Shaping a nanobody interface against a bacterial YbjN domain protein

The target is a bacterial YbjN domain-containing protein, or possibly one domain of it: MPKLNTKESIIEFMKQEGFEVKEQKGDVLVLTDEDGFTIFSAINDMQIEFMVDICGEKDLKQDRLLEAYKKLLDMNTEILPTCYGIDNSDSGNSRIVLVDSLALENLDENELQLSLSSLAQNTINAVRMLNPYLINPMSV

The starting binder is a nanobody of 116 residues: QLQLVESGGGLVQAGGSLRLSCTASGSAFFMGWFRQGPGKEREFVAYIITRDGSTYYADSVKGRFTISRDNAKNTLYLQMNSLKSEDTAVYYCAASNHLSTEYAVWGKGTRVTVSS

Residues are numbered sequentially along each chain, not by an antibody scheme. Every structure and outcome here reflects a computed prediction of the interface, and none is a laboratory measurement.

The site spans an acidic turn around target Asp33 and Asp35, a helix bearing Ile124, Val127, Arg128 and Asn131, and a tail ending at Val140. The binder's Phe29 and Arg51 reach both turn and helix, while its Phe30 and Tyr47 link helix and tail. Its third hypervariable loop, CDR3, runs from Asn97 beside the turn to Thr101 beside the tail. Each trial alters the best design so far, called the baseline.

Trial 1 combines M31F and T50R, and the modelled interface deteriorates. Binder position 31 has no stable contact with the target as either methionine or phenylalanine. Thr50 hydrogen-bonds to the backbone of target Asp35, whereas Arg50 bonds to the backbone of Glu34 and forms a salt bridge with Asp35. New hydrogen bonds also appear at the target's tail. These contacts look favorable and do not explain the decline, which cannot be assigned to either swap alone. The starting design remains the baseline.

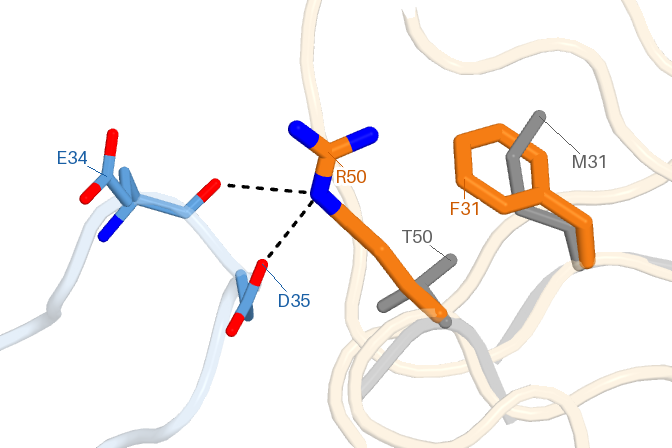
The T50R and M31F swaps are shown with target Glu34 and Asp35, with old side chains in gray, new ones in orange and target residues in blue. Each close-up shows one of several predicted models, with close polar atoms joined by dashes; a bond that most other predictions lack is treated as absent in the text.

Trial 2 makes S100R and T101M, which together are expected to hurt. In the baseline, Ser100 only grazes target Asp59 and Ser139, while Thr101 shares a backbone hydrogen bond with Ser139 and rests against Val140. The variant cannot be placed reliably on the target, so its contacts are unknown. The longer side chains may disturb the loop's fit along the tail, but their effects cannot be separated. Neither is kept.

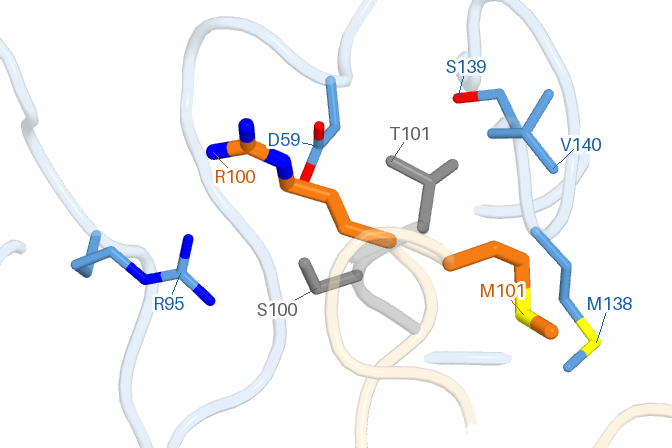
The T101M and S100R swaps are shown with target Asp59, Arg95, Met138, Ser139 and Val140.

In trial 3, T101D and Y103S are predicted to improve binding. Asp101 gives up the threonine's backbone hydrogen bond to target Ser139 and only brushes Ser139 and Val140. Binder position 103 makes no persistent contact before or after. Direct contacts therefore offer no explanation, although an effect on the shape of CDR3 is possible. Both swaps enter the baseline.

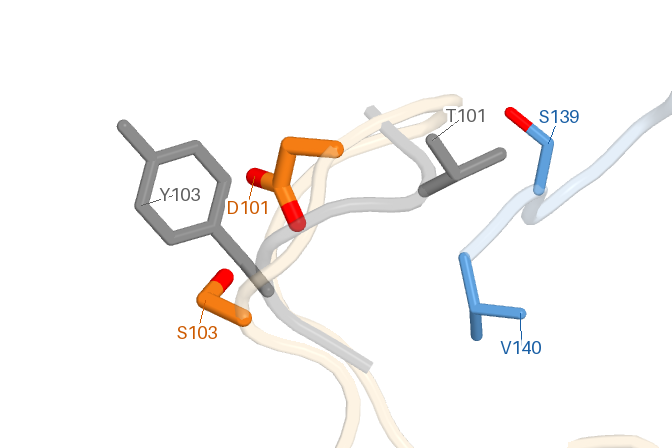
The T101D and Y103S swaps are shown with target Ser139 and Val140.

Trial 4 introduces N97L, and the modelled interface deteriorates sharply. Asn97 lies against target Gly36, but Leu97 makes only glancing contact with Gly36 and Thr38. Elsewhere, binder Ile49 loses target Ile124, and binder Ser27 gains a hydrogen bond to the backbone of target Glu34. Glycine leaves its polar backbone exposed, and a compact amide probably suits that surface better than a branched hydrocarbon. Asn97 stays.

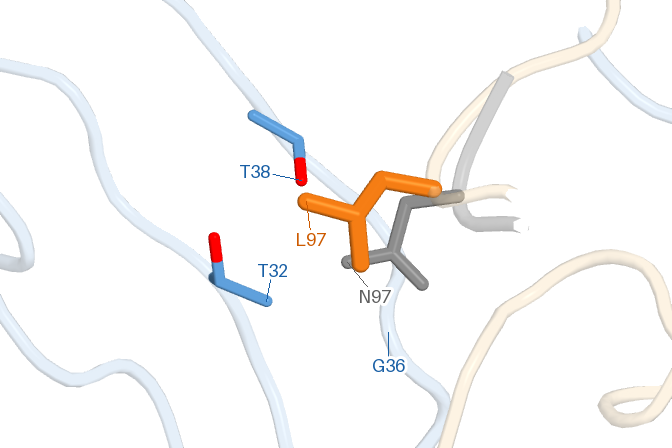
The N97L swap is shown with target Thr32, Gly36 and Thr38.

The swap in trial 5, T50K, is predicted to impair binding. Thr50 has only a faint contact with target Asp35 in this baseline. Lys50 lies against Asp35 and hydrogen-bonds to the backbone of target Glu34, to which binder Ser27 also gains a bond. As with arginine in trial 1, a long cationic side chain reaches the acidic turn without benefiting the design. The cost of ordering and desolvating it may outweigh the added contacts, and the baseline keeps threonine.

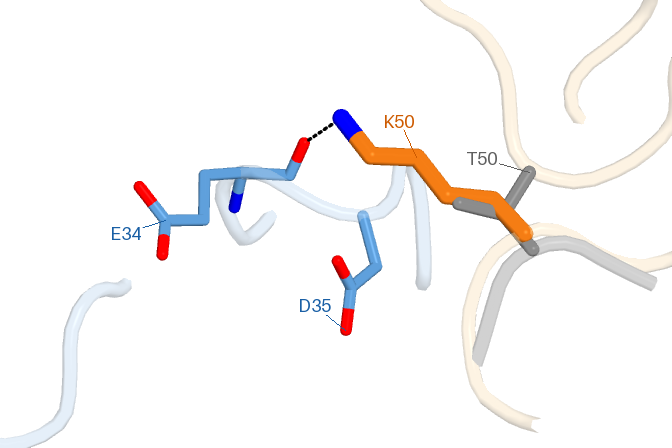
The T50K swap is shown with target Glu34 and Asp35.

Trial 6 tests L99Y, which is expected to hurt. Leu99 nestles among target Cys55, Val127 and Leu134, and in this baseline its backbone hydrogen-bonds to that of Met138. Tyr99 keeps the nonpolar neighbors and adds target Ile54, but loses the backbone bond. A plausible reading is that the larger ring fits only by shifting the loop out of register with the tail. Leucine is retained.

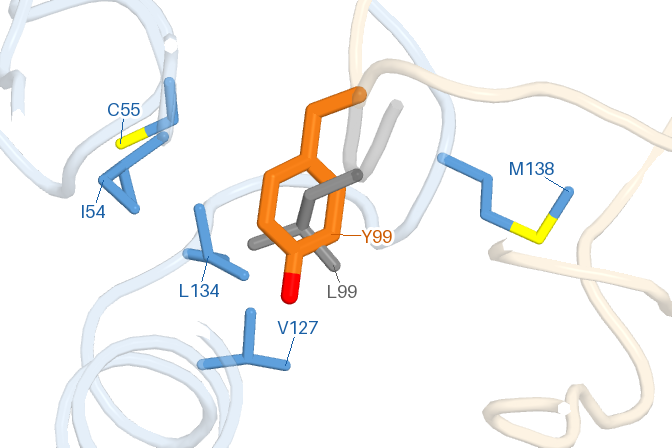
The L99Y swap is shown with target Ile54, Cys55, Val127, Leu134 and Met138.

With D101Q in trial 7, the modelled interface is essentially unchanged. Like the aspartate, Gln101 skims target Ser139 and Val140, and it adds only a marginal contact with Arg95. This suggests that a negative charge matters little at this peripheral position. Asp101 remains in the baseline.

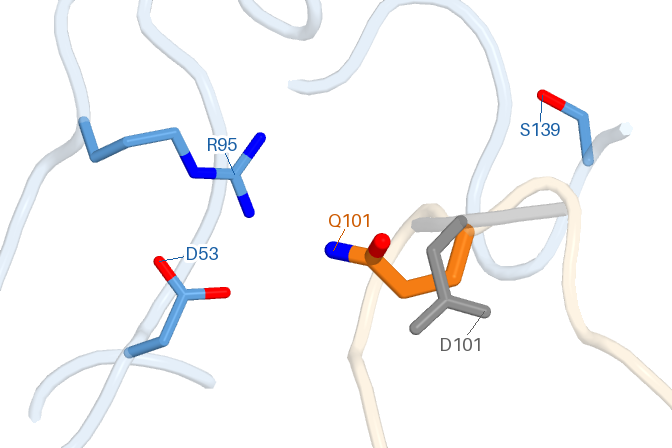
The D101Q swap is shown with target Asp53, Arg95 and Ser139.

Trial 8 pairs D52F with S100Y and is predicted to impair binding severely. Binder Asp52 lies against target Ile124 and forms a salt bridge with Arg128, while Ser100 has only its light contacts with target Asp59 and Ser139. No dependable arrangement of the variant complex emerges. Phenylalanine cannot make the salt bridge and needs more room beside the helix, which could account for the result, but this trial does not isolate either swap. The baseline stands.

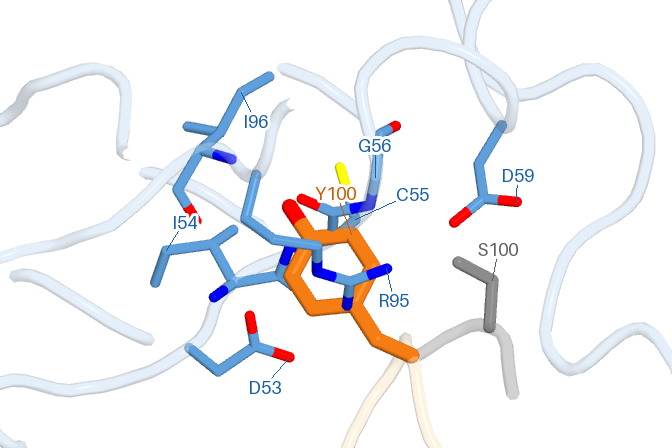
The S100Y swap is shown with the variant laid onto the earlier design's pose, among target residues including Ile54, Cys55, Asp59 and Arg95.

Trial 9 makes H98F, and the modelled interface improves. His98 scarcely reaches target Asp53, whereas Phe98 settles against Thr38 and Phe40 on a target strand. A nonpolar ring is a natural partner for the threonine's methyl group and another aromatic ring, so better hydrophobic packing is the likely source of the gain. Because the swap is made alone, the credit belongs to it, and Phe98 joins the baseline.

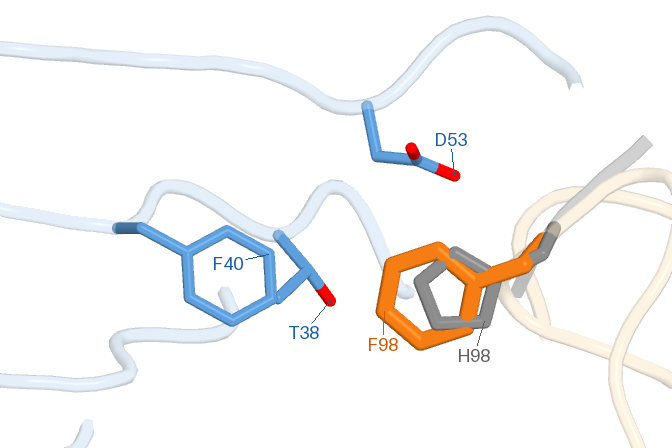
The H98F swap is shown with target Thr38, Phe40 and Asp53.

In trial 10, S100Y and E102D together are expected to help. Ser100, which by now hydrogen-bonds to target Asp59, gives way to a tyrosine that contacts Cys55, Asp59 and the stretch from Leu134 to Pro137, and hydrogen-bonds to the backbone of Ile135. Asp102 meets target Val140, where Glu102 had no lasting contact. Along the helix, binder Tyr56 gains target Val127 and binder Phe29 loses target Thr123.

Tyrosine seems well suited here, with a broad ring to cover the surface and a hydroxyl for polar partners, although Asp102 may share the credit. The result also points toward D52F as the trouble in trial 8, with the caution that the surrounding loop now differs. Both S100Y and E102D are carried forward.

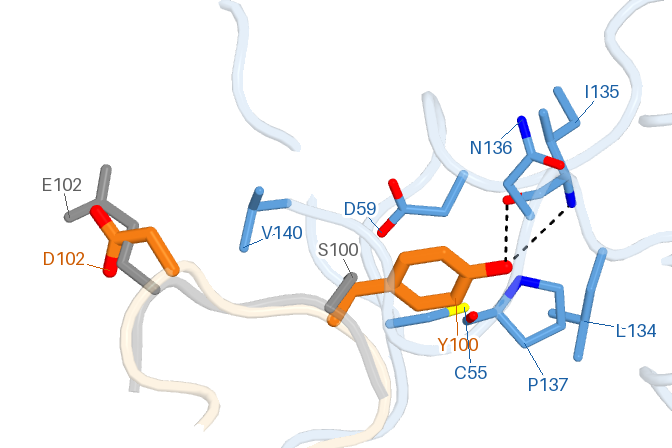
The S100Y and E102D swaps are shown with target Cys55, Asp59, Leu134 through Pro137, and Val140.

Trial 11 combines F29V and Y100L, and the modelled interface deteriorates greatly. Phe29 shares a backbone hydrogen bond with target Asp35 and lies against Asp35, Gly36, Phe37 and Ile124, while Tyr100 covers the start of the target's tail. The variant has no trustworthy placement from which to read new contacts. Both replacements are hydrophobic but smaller and nonaromatic, so hydrophobicity alone appears insufficient at one or both positions. The rings are retained.

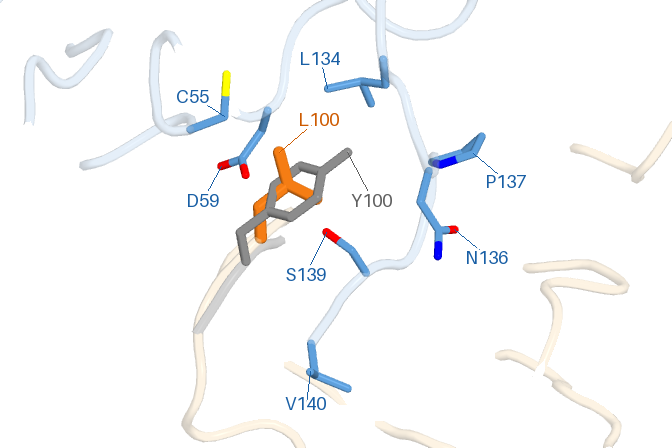
The Y100L swap is shown with target residues including Cys55, Asp59, Leu134, Asn136 and Pro137.

Trial 12 tests F30M, which is expected to hurt a great deal. Met30 touches the same target residues as Phe30, Val127 and Met138, but contacts shift around it. Binder Ile49 and Tyr56 lose target Val127, and binder Phe34 loses target Ser139. Meanwhile binder Phe29, Thr50 and Ala104 gain target Thr123, Asp35 and Val140, respectively. The rigid ring may organize the packing around Val127 in a way that flexible methionine cannot. Phe30 stays.

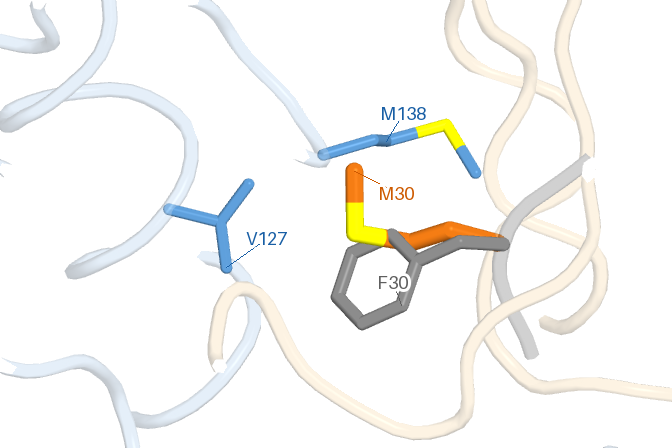
The F30M swap is shown with target Val127 and Met138.

In trial 13, R51Y is predicted to impair binding. Arg51 forms salt bridges with target Asp33 and Asp35 and leans against Ile124. Tyr51 contacts Asp35, Ala120 and Ile124 but offers no positive charge. Binder Phe29 regains target Thr123, and binder Thr50 hydrogen-bonds to the backbone of Asp35, yet these gains apparently fail to repay the lost charge pairing. The baseline keeps arginine.

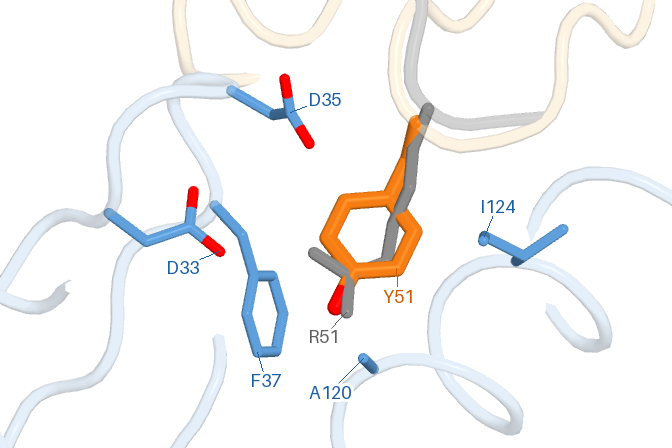
The R51Y swap is shown with target Asp33, Asp35, Phe37, Ala120 and Ile124.

Trial 14 restores a starting residue through D101T, and predicted binding stays about level. Both side chains sit at the very edge of contact with target Ser139 and Val140. The similar showing of aspartate, glutamine and threonine hints that Y103S supplied the gain in trial 3, although CDR3 has changed since then. Asp101 is left in place.

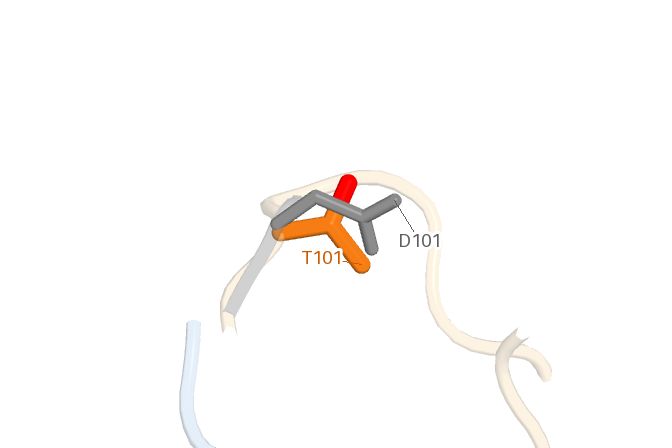
The D101T swap is shown with no target residue close enough to be drawn.

Trial 15 makes F98P and Y100S, a pair expected to hurt severely. The swaps remove the ring that lies on target Thr38 and Phe40 and the ring that covers target Leu134 through Pro137, and the variant's position on the target becomes uncertain. Proline also restricts the backbone and may distort the loop. Since earlier baselines accommodate Ser100, proline is a reasonable suspect for the severity, but it is not tested alone. Neither swap is kept.

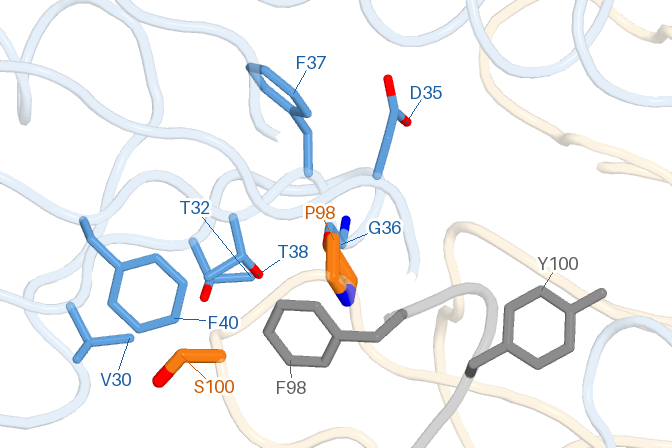
The Y100S and F98P swaps are shown with the variant laid onto the earlier design's pose, near target residues including Gly36, Phe37, Thr38 and Phe40.

The best design overall is the baseline from trial 10, carrying H98F, S100Y, T101D, E102D and Y103S. Its interface is modelled with confidence and is predicted to be far better than that of the starting nanobody.

Its sequence is: QLQLVESGGGLVQAGGSLRLSCTASGSAFFMGWFRQGPGKEREFVAYIITRDGSTYYADSVKGRFTISRDNAKNTLYLQMNSLKSEDTAVYYCAASNFLYDDSAVWGKGTRVTVSS

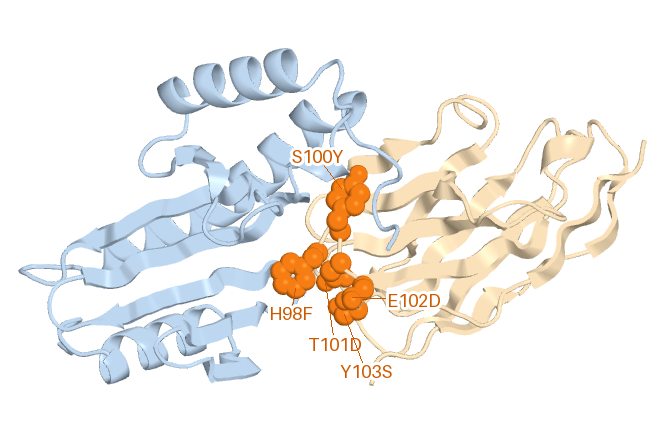
The whole final complex is shown with the target in pale blue, the binder in pale orange and the side chains that differ from the start as orange spheres.

Against this target, the predictions favor an aromatic binding face with a well-placed positive charge. Binder Phe29 joins the acidic turn to the helix, and Arg51 pairs with target Asp33 and Asp35. Binder Phe30, Tyr47, Ile49 and Tyr56 surround target Val127, though of these only Phe30 is tested. In CDR3, the favored pattern is a compact asparagine at 97 against target Gly36, phenylalanine at 98 against Thr38 and Phe40, leucine at 99 with its backbone bonded to Met138, and tyrosine at 100 along Leu134 through Pro137. Binder position 101 accepts several polar residues, while Asp102 and Ser103 are supported only as members of paired swaps.

The predictions disfavor long cationic side chains at binder position 50, tyrosine in place of Arg51 or Leu99, leucine at 97 and methionine at 30. Paired swaps also cast doubt on replacing Asp52 with phenylalanine, combining Arg100 with Met101, and removing the rings at 29, 98 and 100. The designs expected to bind best preserve the packing on the helix and the charge pairing at the turn, while extending aromatic side chains from CDR3 onto the target's strand and tail.